Researcher: The target is a phosphotransferase enzyme family protein from Legionella, possibly a single domain of it: MISCGDVTLRHLFKEKVDPALLNTGVLNYTKIQRTVENKLPKLIALNIPDWRIGKIPLLYHGLIEQEEFLISDGLSKEEITALKNAYEFCTTLCKSLSKYQISETMNHCDFQDNNMVLNQKTGNISIIDWGETVITHPFLSLSGCLWNITYFHEIKPSDKIYEDFQRQWISPWLDMHQERDLLDALKITTQLTGIFAALGYKRMYVATMAQTRTVQQEHPGSVAGCLRSFLTESRLA

The starting binder is a nanobody: QVQLQESGGGLVQAGGSLRLSCAASGSLFGLLTVTWYRQAPGKQREWVATMNNLGRTVYASSVEGRFTLSRDNAKNTVYLQMNSLKPEDTAVYYCNLDYLPFGYWGQGTQVTVSS

Co-folded model of the target and the binder:
């Protein structure tokens, strides 16, 4: 809900990102994630999808077996074969990520500065648009947010400010984990982002397919593009 | 909004060389992984080579040792140096920028290698 005096952080950052303000928004969000860690059975009872990392290989397999759909969204048969061959890479990433024992929790699925709203009178930052929430690894939200600041604000992964964001945003987990391990886990979630995003777009395609203007009609090729991104990760590994 | 332009294709004799360019508008180029694909008439699109934003490269076995990727971030351009060209390298070459969710594709540039 946006009222008079509210403004998105994306709007405020049109000229330049304010790192302190962005960090506040992210840390407000991660506080919610940490609080929800012990409430997963309640979330599952509310039919929030369970996409925890241990389930990702099965979800991935189910998606890449839908060859007719994948071709309709723009993948070639060569790419589908390559994605099937990358199943072991997907499994390896998920096992490696699970070794860090970072508690899984709710994930917004569209966590970015355009969904962070500053109340200019109070200084409070609220997170909006939770409609696509799933249960999964908390760092997938952080990886998505890092991707968005590179796109909208021209912050390169090689920039010092990007590294600073990584360290700041994982800091709530320093109570139980070492920083190097958290940074390694964050890297693995970045490598899984293509699969996670593909699952998200497929969910939206299915949810709207009976409507006049489907998500697939509005964003054609989104599942294919996300899977192609994962394929690229597997090739560079 | 990113726009891609491939260039550098043409006709060359077997054993010759060409350098393809993939130039991007906008500031995102230095942030993104660039992949080259090619498609010969009647064949499926095939992967050729990939370079990430840090300069790491990987090549398909059919081109490894003959093709080399490089990038010039000041010019927002990735180059594909193609040496020792063979008739089977004849194809339309496409560059793809890995930008979620759908990526950006160029329109392609024709490479023809005569025997």
């Amino acid at each position: 809900m946006i009222s008079c005096g509210d403004v998105t952080l994306r709007h405020l950052f049109k000229e330049k990102v304010d790192p302190a303000l962005l960090n506040t928004g992210v840390l407000n969000y991660t506080k919610i994630q940490r609080t929800v860690e012990n409430k997963l059975p309640k979330l599952i009872a509310l039919n929030i999808p369970d996409w925890r990392i241990g389930k990702i290989p099965l979800l991935y397999h189910g998606l890449i077996e839908q060859e007719e759909f994948l071709i309709s969204d723009g993948l070639s048969k060569e790419e589908i074969t390559a994605l099937k061959n990358a199943y072991e890479f997907c499994t390896t990433l998920c096992k490696s990520l699970s070794k860090y024992q970072i508690s899984e929790t709710m994930n917004h699925c569209d966590f970015q500065d355009n969904n962070m709203v500053l109340n200019q009178k109070t200084g409070n930052i609220s997170i909006i648009d939770w409609g696509e929430t799933v249960i999964t690894h908390p760092f997938l939200s952080l990886s998505g947010c890092l991707w968005n600041i590179t796109y909208f604000h021209e912050i390169k992964p090689s920039d010092k400010i990007y590294e600073d964001f990584q360290r700041q945003w994982i800091s709530p987990w320093l109570d139980m984990h070492q920083e190097r391990d958290l940074l390694d886990a964050l890297k693995i979630t970045t490598q899984l982002t293509g699969i996670f995003a593909a699952l998200g777009y497929k969910r939206m395609y299915v949810a709207t397919m009976a409507q006049t203007r489907t998500v697939q009609q509005e964003h054609p090729g989104s599942v294919a593009g996300c899977l192609r991104s994962f394929l690229t990760e597997s090739r560079l590994a | 909004q990113v726009q891609l332009q491939e260039s550098g294709g043409g006709l060359v004799q077997a054993g010759g060389s060409l350098r393809l360019s993939c130039a991007a508008s906008g500031s995102l180029f230095g942030l993104l992984t660039v992949t080259w694909y090619r498609q010969a008439p009647g064949k499926q699109r095939e992967w050729v080579a990939t370079m990430n934003n840090l300069g790491r490269t990987v090549y398909a076995s059919s081109v490894e040792g003959r093709f080399t990727l490089s990038r010039d971030n000041a010019k927002n351009t990735v180059y594909l140096q193609m040496n020792s060209l063979k008739p089977e390298d004849t194809a339309v070459y496409y560059c793809n920028l890995d930008y979620l969710p759908f990526g950006y594709w160029g329109q392609g540039t024709q490479v023809t290698v005569s025997s």

Where do they meet?

Modeller: On a mostly helical surface. The binder's CDR3 lies against target residues Trp147, Tyr151, Thr193, Tyr201, Cys226 and Ser229. CDR1 sits near the target's Thr150 and Glu154, CDR2 covers its Arg235 and Leu236, and the framework reaches its Glu79 and Arg228. Numbering is sequential along each chain, not an antibody scheme, so residues above 115 are always the target's. All structures and binding changes here are computed predictions, not laboratory measurements.

Researcher: Each round mutates the best design so far, the template. What comes of the opening pair, L100M and F102V in CDR3?

Modeller: A large predicted gain, and this becomes the template. Met100 keeps leucine's partners, the target's Trp147, Thr193, Cys226 and Ser229. Phe102 only grazed the stretch around Gly221, whereas Val102 rests against that glycine. A flexible methionine and a smaller neighbour may seat the loop better, but neither mutation can be credited separately.

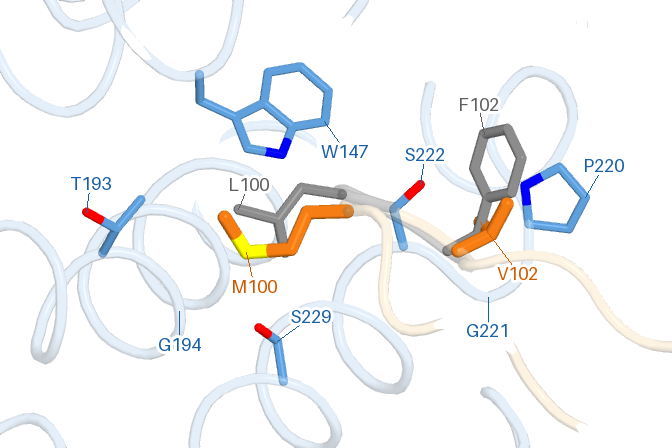
L100M and F102V, with old side chains in gray, new ones in orange, and target residues including Trp147, Thr193 and Gly221 in blue. These views use one predicted model apiece and draw its polar contacts as dashes; the text follows the consensus of the predictions, so the two can differ.

Researcher: What about G103D, further along CDR3?

Modeller: It ranks lower. Gly103 had no stable contact, and aspartate adds a salt bridge to the target's Arg228. Although binder Met100 also gains Ala197, Pro101 loses its backbone hydrogen bond to Cys226, and Thr50 leaves Leu236. In this template, the charge pair may come at the cost of shifting the loop.

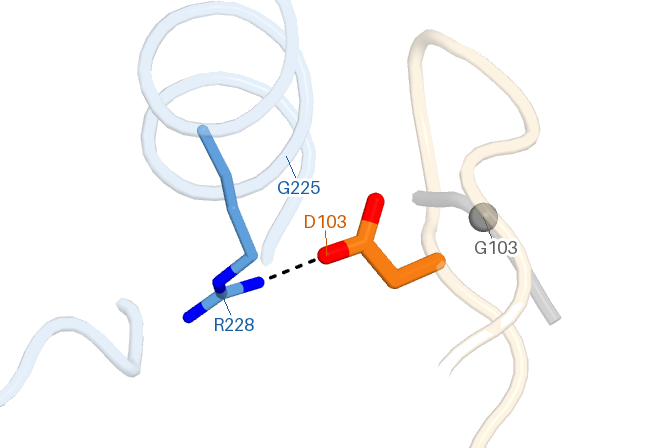
G103D beside target residues Gly225 and Arg228.

Researcher: And L31H in CDR1, with M100N?

Modeller: Predicted binding is sharply reduced. Leu31 lay against the target's Lys156 and Pro157, and Met100 between Trp147, Thr193, Cys226 and Ser229. The variant cannot be placed reliably, so its contacts are unknown. Both mutations trade a hydrophobic side chain for a polar one, and either could be responsible.

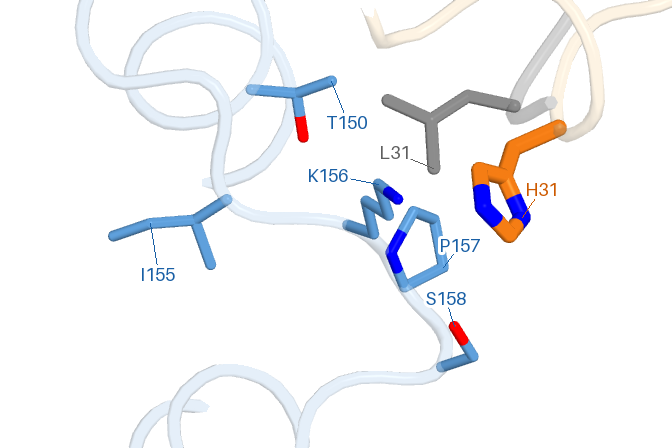
L31H, laid onto the template's pose, near target residues Thr150, Lys156 and Pro157.

Researcher: How does P101L fare by itself?

Modeller: It ranks far lower. Pro101 touched the target's Tyr201 and Ser222 and made the backbone bond to Cys226, while leucine yields no trustworthy arrangement. Proline's ring restricts the backbone, so it may hold CDR3 in a shape that fits here.

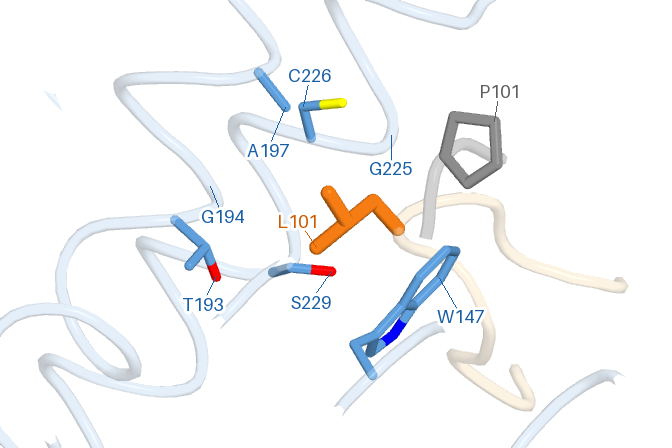
P101L with target residues including Trp147, Ala197 and Cys226.

Researcher: What happens with L28K in CDR1 and Y99R in CDR3?

Modeller: A predicted loss. Lys28 keeps the target's Glu154 but drops Thr150. Arg99 stays on Trp147 and hydrogen-bonds to Thr193, giving up tyrosine's packing and hydrogen bond with Tyr151. Binder Met100 also loses Trp147 and Cys226. New CDR2 contacts with Pro157 and Ser158 apparently do not repay that disturbance at the centre.

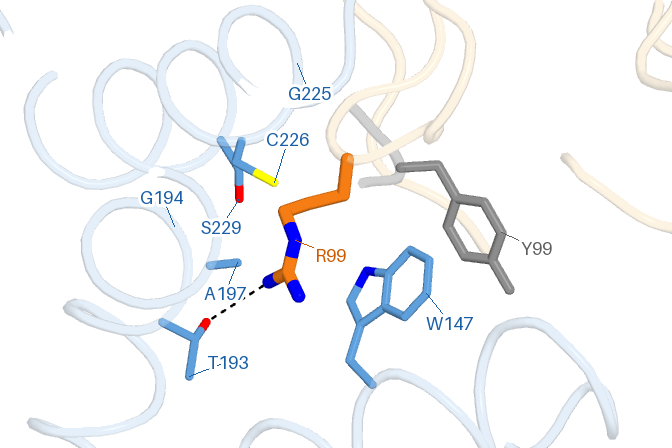
Y99R with target residues including Trp147, Thr193 and Cys226.

Researcher: Suppose R56A in CDR2 accompanies P101L.

Modeller: That design is far less likely to bind, by the model. Alanine cannot make Arg56's side-chain hydrogen bond to the target's Leu236 backbone, and no dependable pose emerges. P101L alone already gives a large loss, so this says little about position 56.

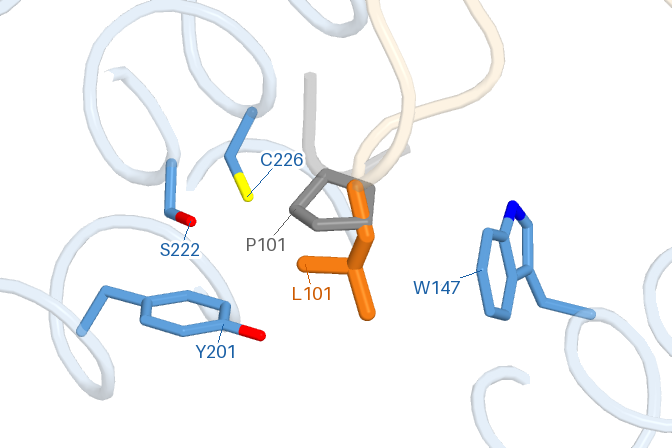
P101L among target residues Trp147, Tyr201, Ser222 and Cys226.

Researcher: And Y99F with P101G?

Modeller: The pair ranks lower. Phe99 still lies against the target's Trp147 and Tyr151, adding Thr150 and a backbone bond to Trp147, but loses the hydrogen bond to Tyr151. Gly101 gives up proline's contacts, and binder Met100 slips off Cys226 and Ser229. Glycine may loosen the loop, though its effect is not isolated.

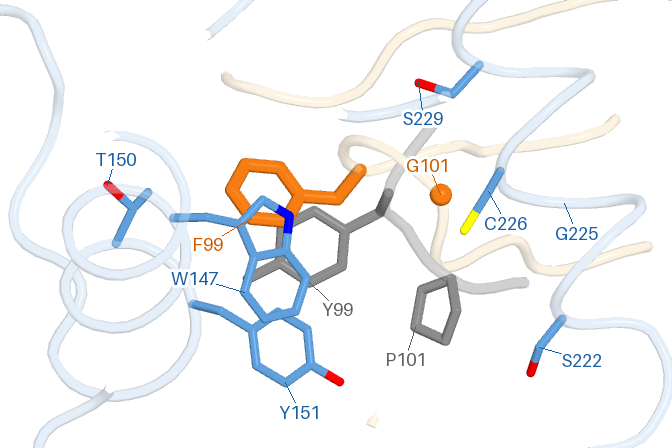
Y99F and P101G with target residues including Trp147, Tyr151 and Cys226.

Researcher: What do L31I and V102E do?

Modeller: They bring a large predicted loss. The template had Leu31 on the target's Lys156 and Pro157 and Val102 on Gly221, but the variant's placement is too uncertain to compare. A charge may be costly where valine sat, or isoleucine's branching may fit poorly.

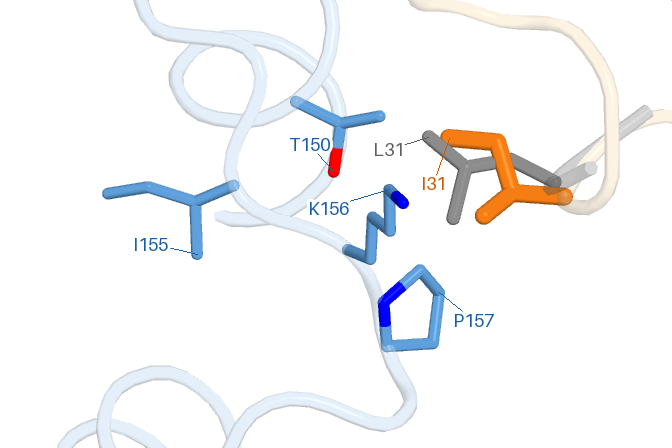
L31I, superimposed on the template's pose, near target residues Thr150, Lys156 and Pro157.

Researcher: How about D98H in CDR3?

Modeller: Predicted binding is improved, and His98 joins the template. Aspartate hydrogen-bonded to the target's Ser229, whereas histidine only brushes Arg228, Ser229 and Thr232. Binder Tyr99 and Met100 gain hydrogen bonds with Trp147, and Met100's packing moves from Trp147 to Ala197. The Pro101 bond to Cys226 and the Thr50 contact with Leu236 disappear. The benefit seems indirect, perhaps a resettling of the loop.

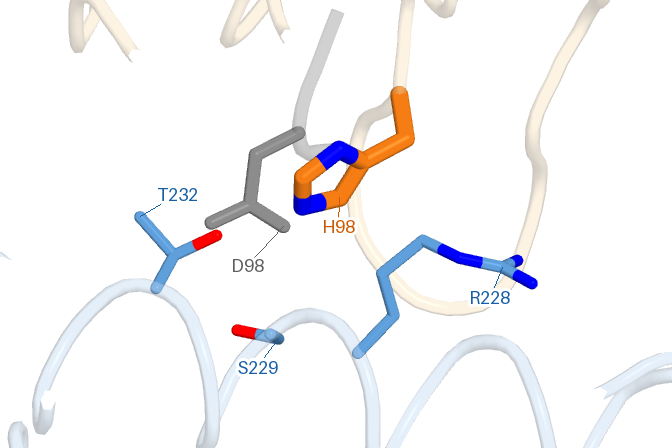
D98H beside target residues Arg228, Ser229 and Thr232.

Researcher: On that template, what about N96G with P101L?

Modeller: It ranks far lower. Asn96 hardly reached the target's Arg228, and glycine makes no lasting contact. Leu101 keeps Trp147 and Tyr201 but loses Ser222. Binder Met100 regains packing with Trp147, yet both new hydrogen bonds to that residue vanish. This fits a shaping role for proline, though Gly96 may contribute.

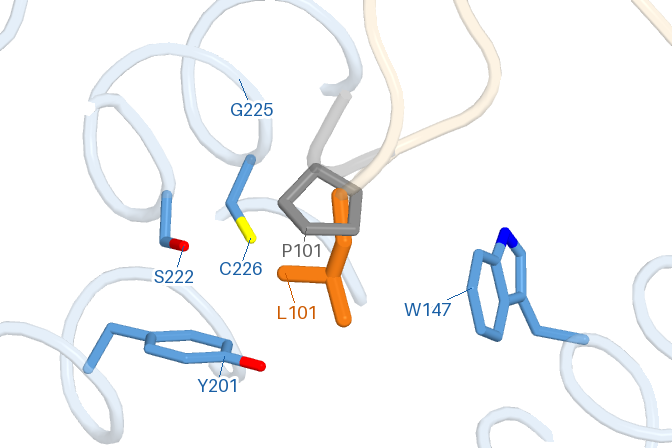
P101L with target residues including Trp147, Tyr201 and Ser222.

Researcher: And V58F, over in CDR2?

Modeller: Predicted binding falls steeply. Phenylalanine retains valine's contacts with the target's Arg235 and Leu236 and adds Thr232. However, binder Asn52 and Arg56 both lose hold of Leu236, suggesting that the bulky ring crowds out its neighbours.

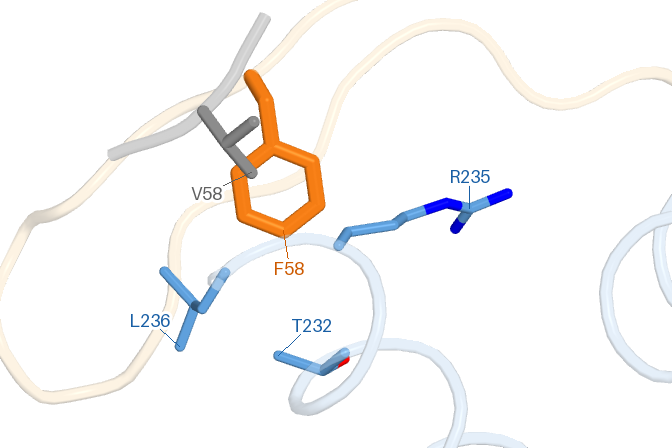
V58F beside target residues Thr232, Arg235 and Leu236.

Researcher: What if H98D is combined with Y99L?

Modeller: That is a predicted loss. Asp98 recovers its bond to the target's Ser229, and Pro101 its bond to Cys226. Leu99 touches Trp147 and Tyr151 but not Thr150, and the hydrogen bonds from positions 99 and 100 to Trp147 go. Undoing D98H could explain the result without leucine being at fault.

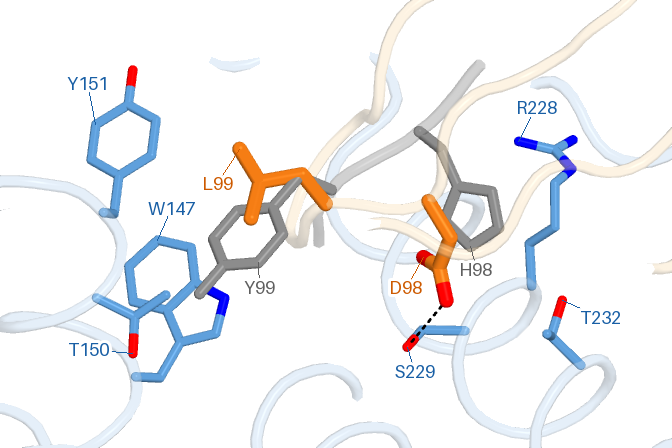
H98D and Y99L with target residues including Trp147, Tyr151 and Ser229.

Researcher: How does S27T in CDR1 do?

Modeller: Predicted binding is essentially unchanged, so serine stays. Threonine turns a marginal contact with the target's Glu154 into a hydrogen bond. Such a bond may be worth little at the rim, where water competes for it.

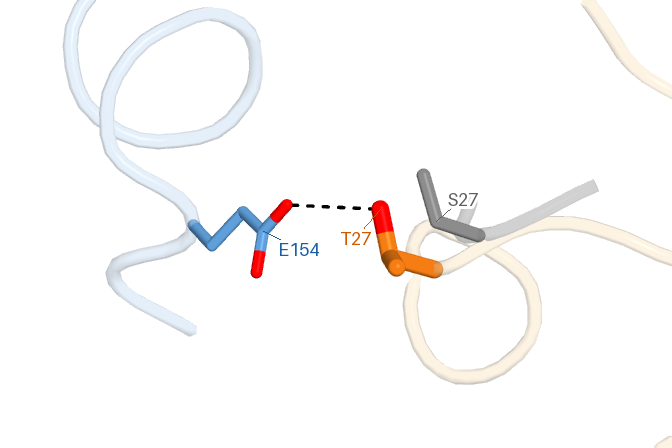
S27T beside target residue Glu154.

Researcher: What about Y99I together with G103D?

Modeller: It ranks higher, and both are carried forward. Ile99 keeps only the target's Tyr151, giving up Trp147 and Thr150, while Asp103 forms a salt bridge with Arg228 that glycine could not. G103D made the same bridge earlier and ranked lower, so the bridge alone is no explanation. His98 or Ile99 may help the loop accommodate it, or isoleucine may supply the gain itself.

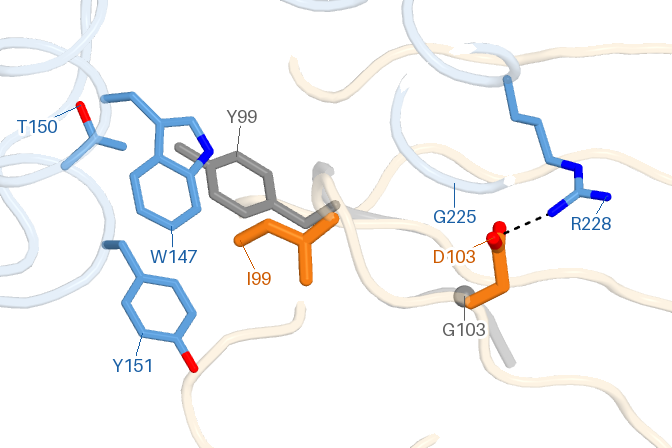
Y99I and G103D with target residues including Trp147, Tyr151 and Arg228.

Researcher: And S27Y with M100K?

Modeller: By the model, that is much less likely to bind. Tyr27 loses serine's faint contact with the target's Glu154. Lys100 abandons methionine's site among Thr193, Ala197, Cys226 and Ser229, merely skimming Tyr201. Binder Pro101 loses Tyr201, and binder Tyr37 its packing with the target's Glu79. The cost of burying a charge is a plausible cause.

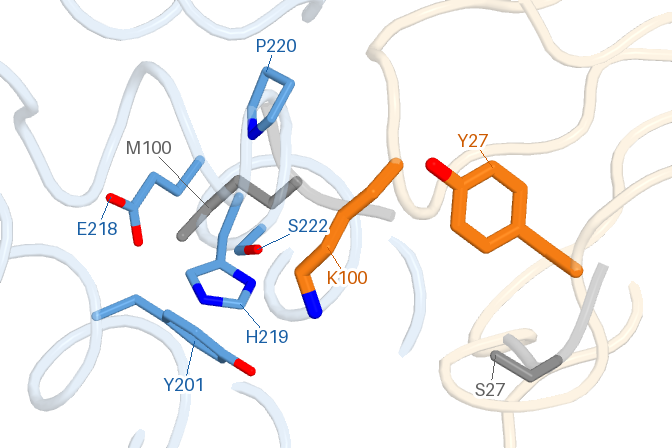
M100K and S27Y, with the template laid onto the new pose and target residues including Tyr201, Glu218 and Ser222.

Researcher: What follows from S27G and P101R?

Modeller: A large predicted loss. Position 27 remains scarcely in touch with the target's Glu154. Arg101 keeps Tyr201 and Ser222 and even hydrogen-bonds to Tyr201, but binder His98 swaps Gly225 for Thr232, and Met100 swaps Ala197 for Trp147. Loop shape may matter more than the added bond.

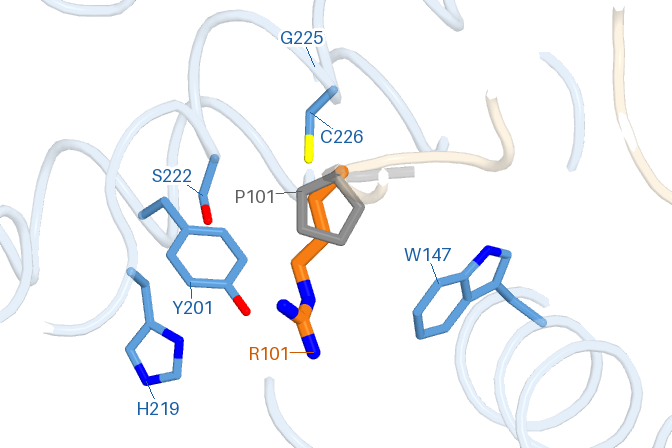
P101R with target residues including Trp147, Tyr201 and Ser222.

Researcher: And M100K with D103E?

Modeller: This ranks far lower. Glu103 preserves the salt bridge to the target's Arg228 and reaches Gly225, to which binder His98 loses its hydrogen bond. Lys100 stays roughly in methionine's place, exchanging Ala197 for Gly194 and bonding to Trp147 through its backbone. None of those partners offsets its charge, which may explain the loss, though the longer Glu103 could share the blame.

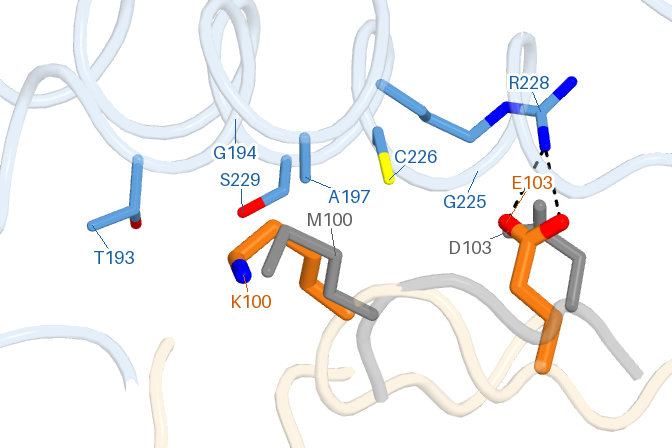
M100K and D103E with target residues including Thr193, Cys226 and Arg228.

Researcher: Which design is best overall?

Modeller: The one carrying D98H, Y99I, L100M, F102V and G103D. It ranks far above the start, with a confidently predicted interface: QVQLQESGGGLVQAGGSLRLSCAASGSLFGLLTVTWYRQAPGKQREWVATMNNLGRTVYASSVEGRFTLSRDNAKNTVYLQMNSLKPEDTAVYYCNLHIMPVDYWGQGTQVTVSS

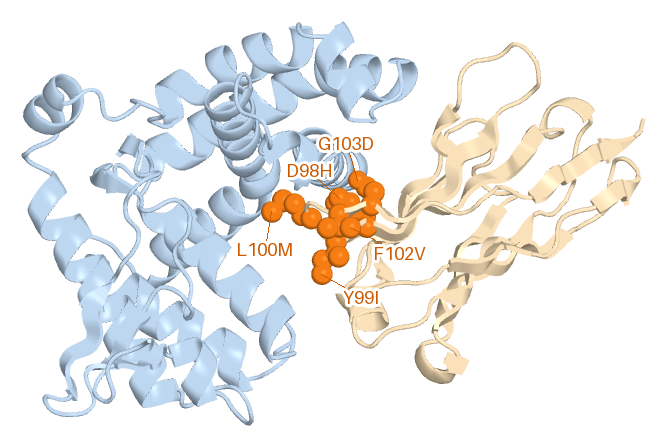
The final complex, with the target pale blue, the binder pale orange, and side chains that differ from the start as orange spheres.

Researcher: So what does this target want from a binder?

Modeller: The predictions favor an interface centred on CDR3. Binder position 100 suits a flexible, uncharged side chain, with methionine against the target's Thr193, Ala197, Cys226 and Ser229. Position 101 suits proline, against Tyr201 and Ser222, and every design replacing it ranks lower. Around them, the favored combination is His98 bonding to the target's Gly225 backbone, hydrophobic Ile99 on Tyr151, a compact Val102, and Asp103 paired with Arg228, though that aspartate is favored only in this company.

In CDR2, a small Val58 appears to leave room for Asn52 and Arg56 to hold the target's Leu236. The CDR1 leucines at 28 and 31 cover Tyr151 and Thr150, and framework Tyr37 and Arg45, never varied, engage the target's Glu79. The predictions argue against bulk at binder position 58 and, from paired mutations only, against polar or charged side chains at 100 and charges at 99 or 102. They give little reason to add a hydrogen bond or salt bridge at the expense of the surrounding fit.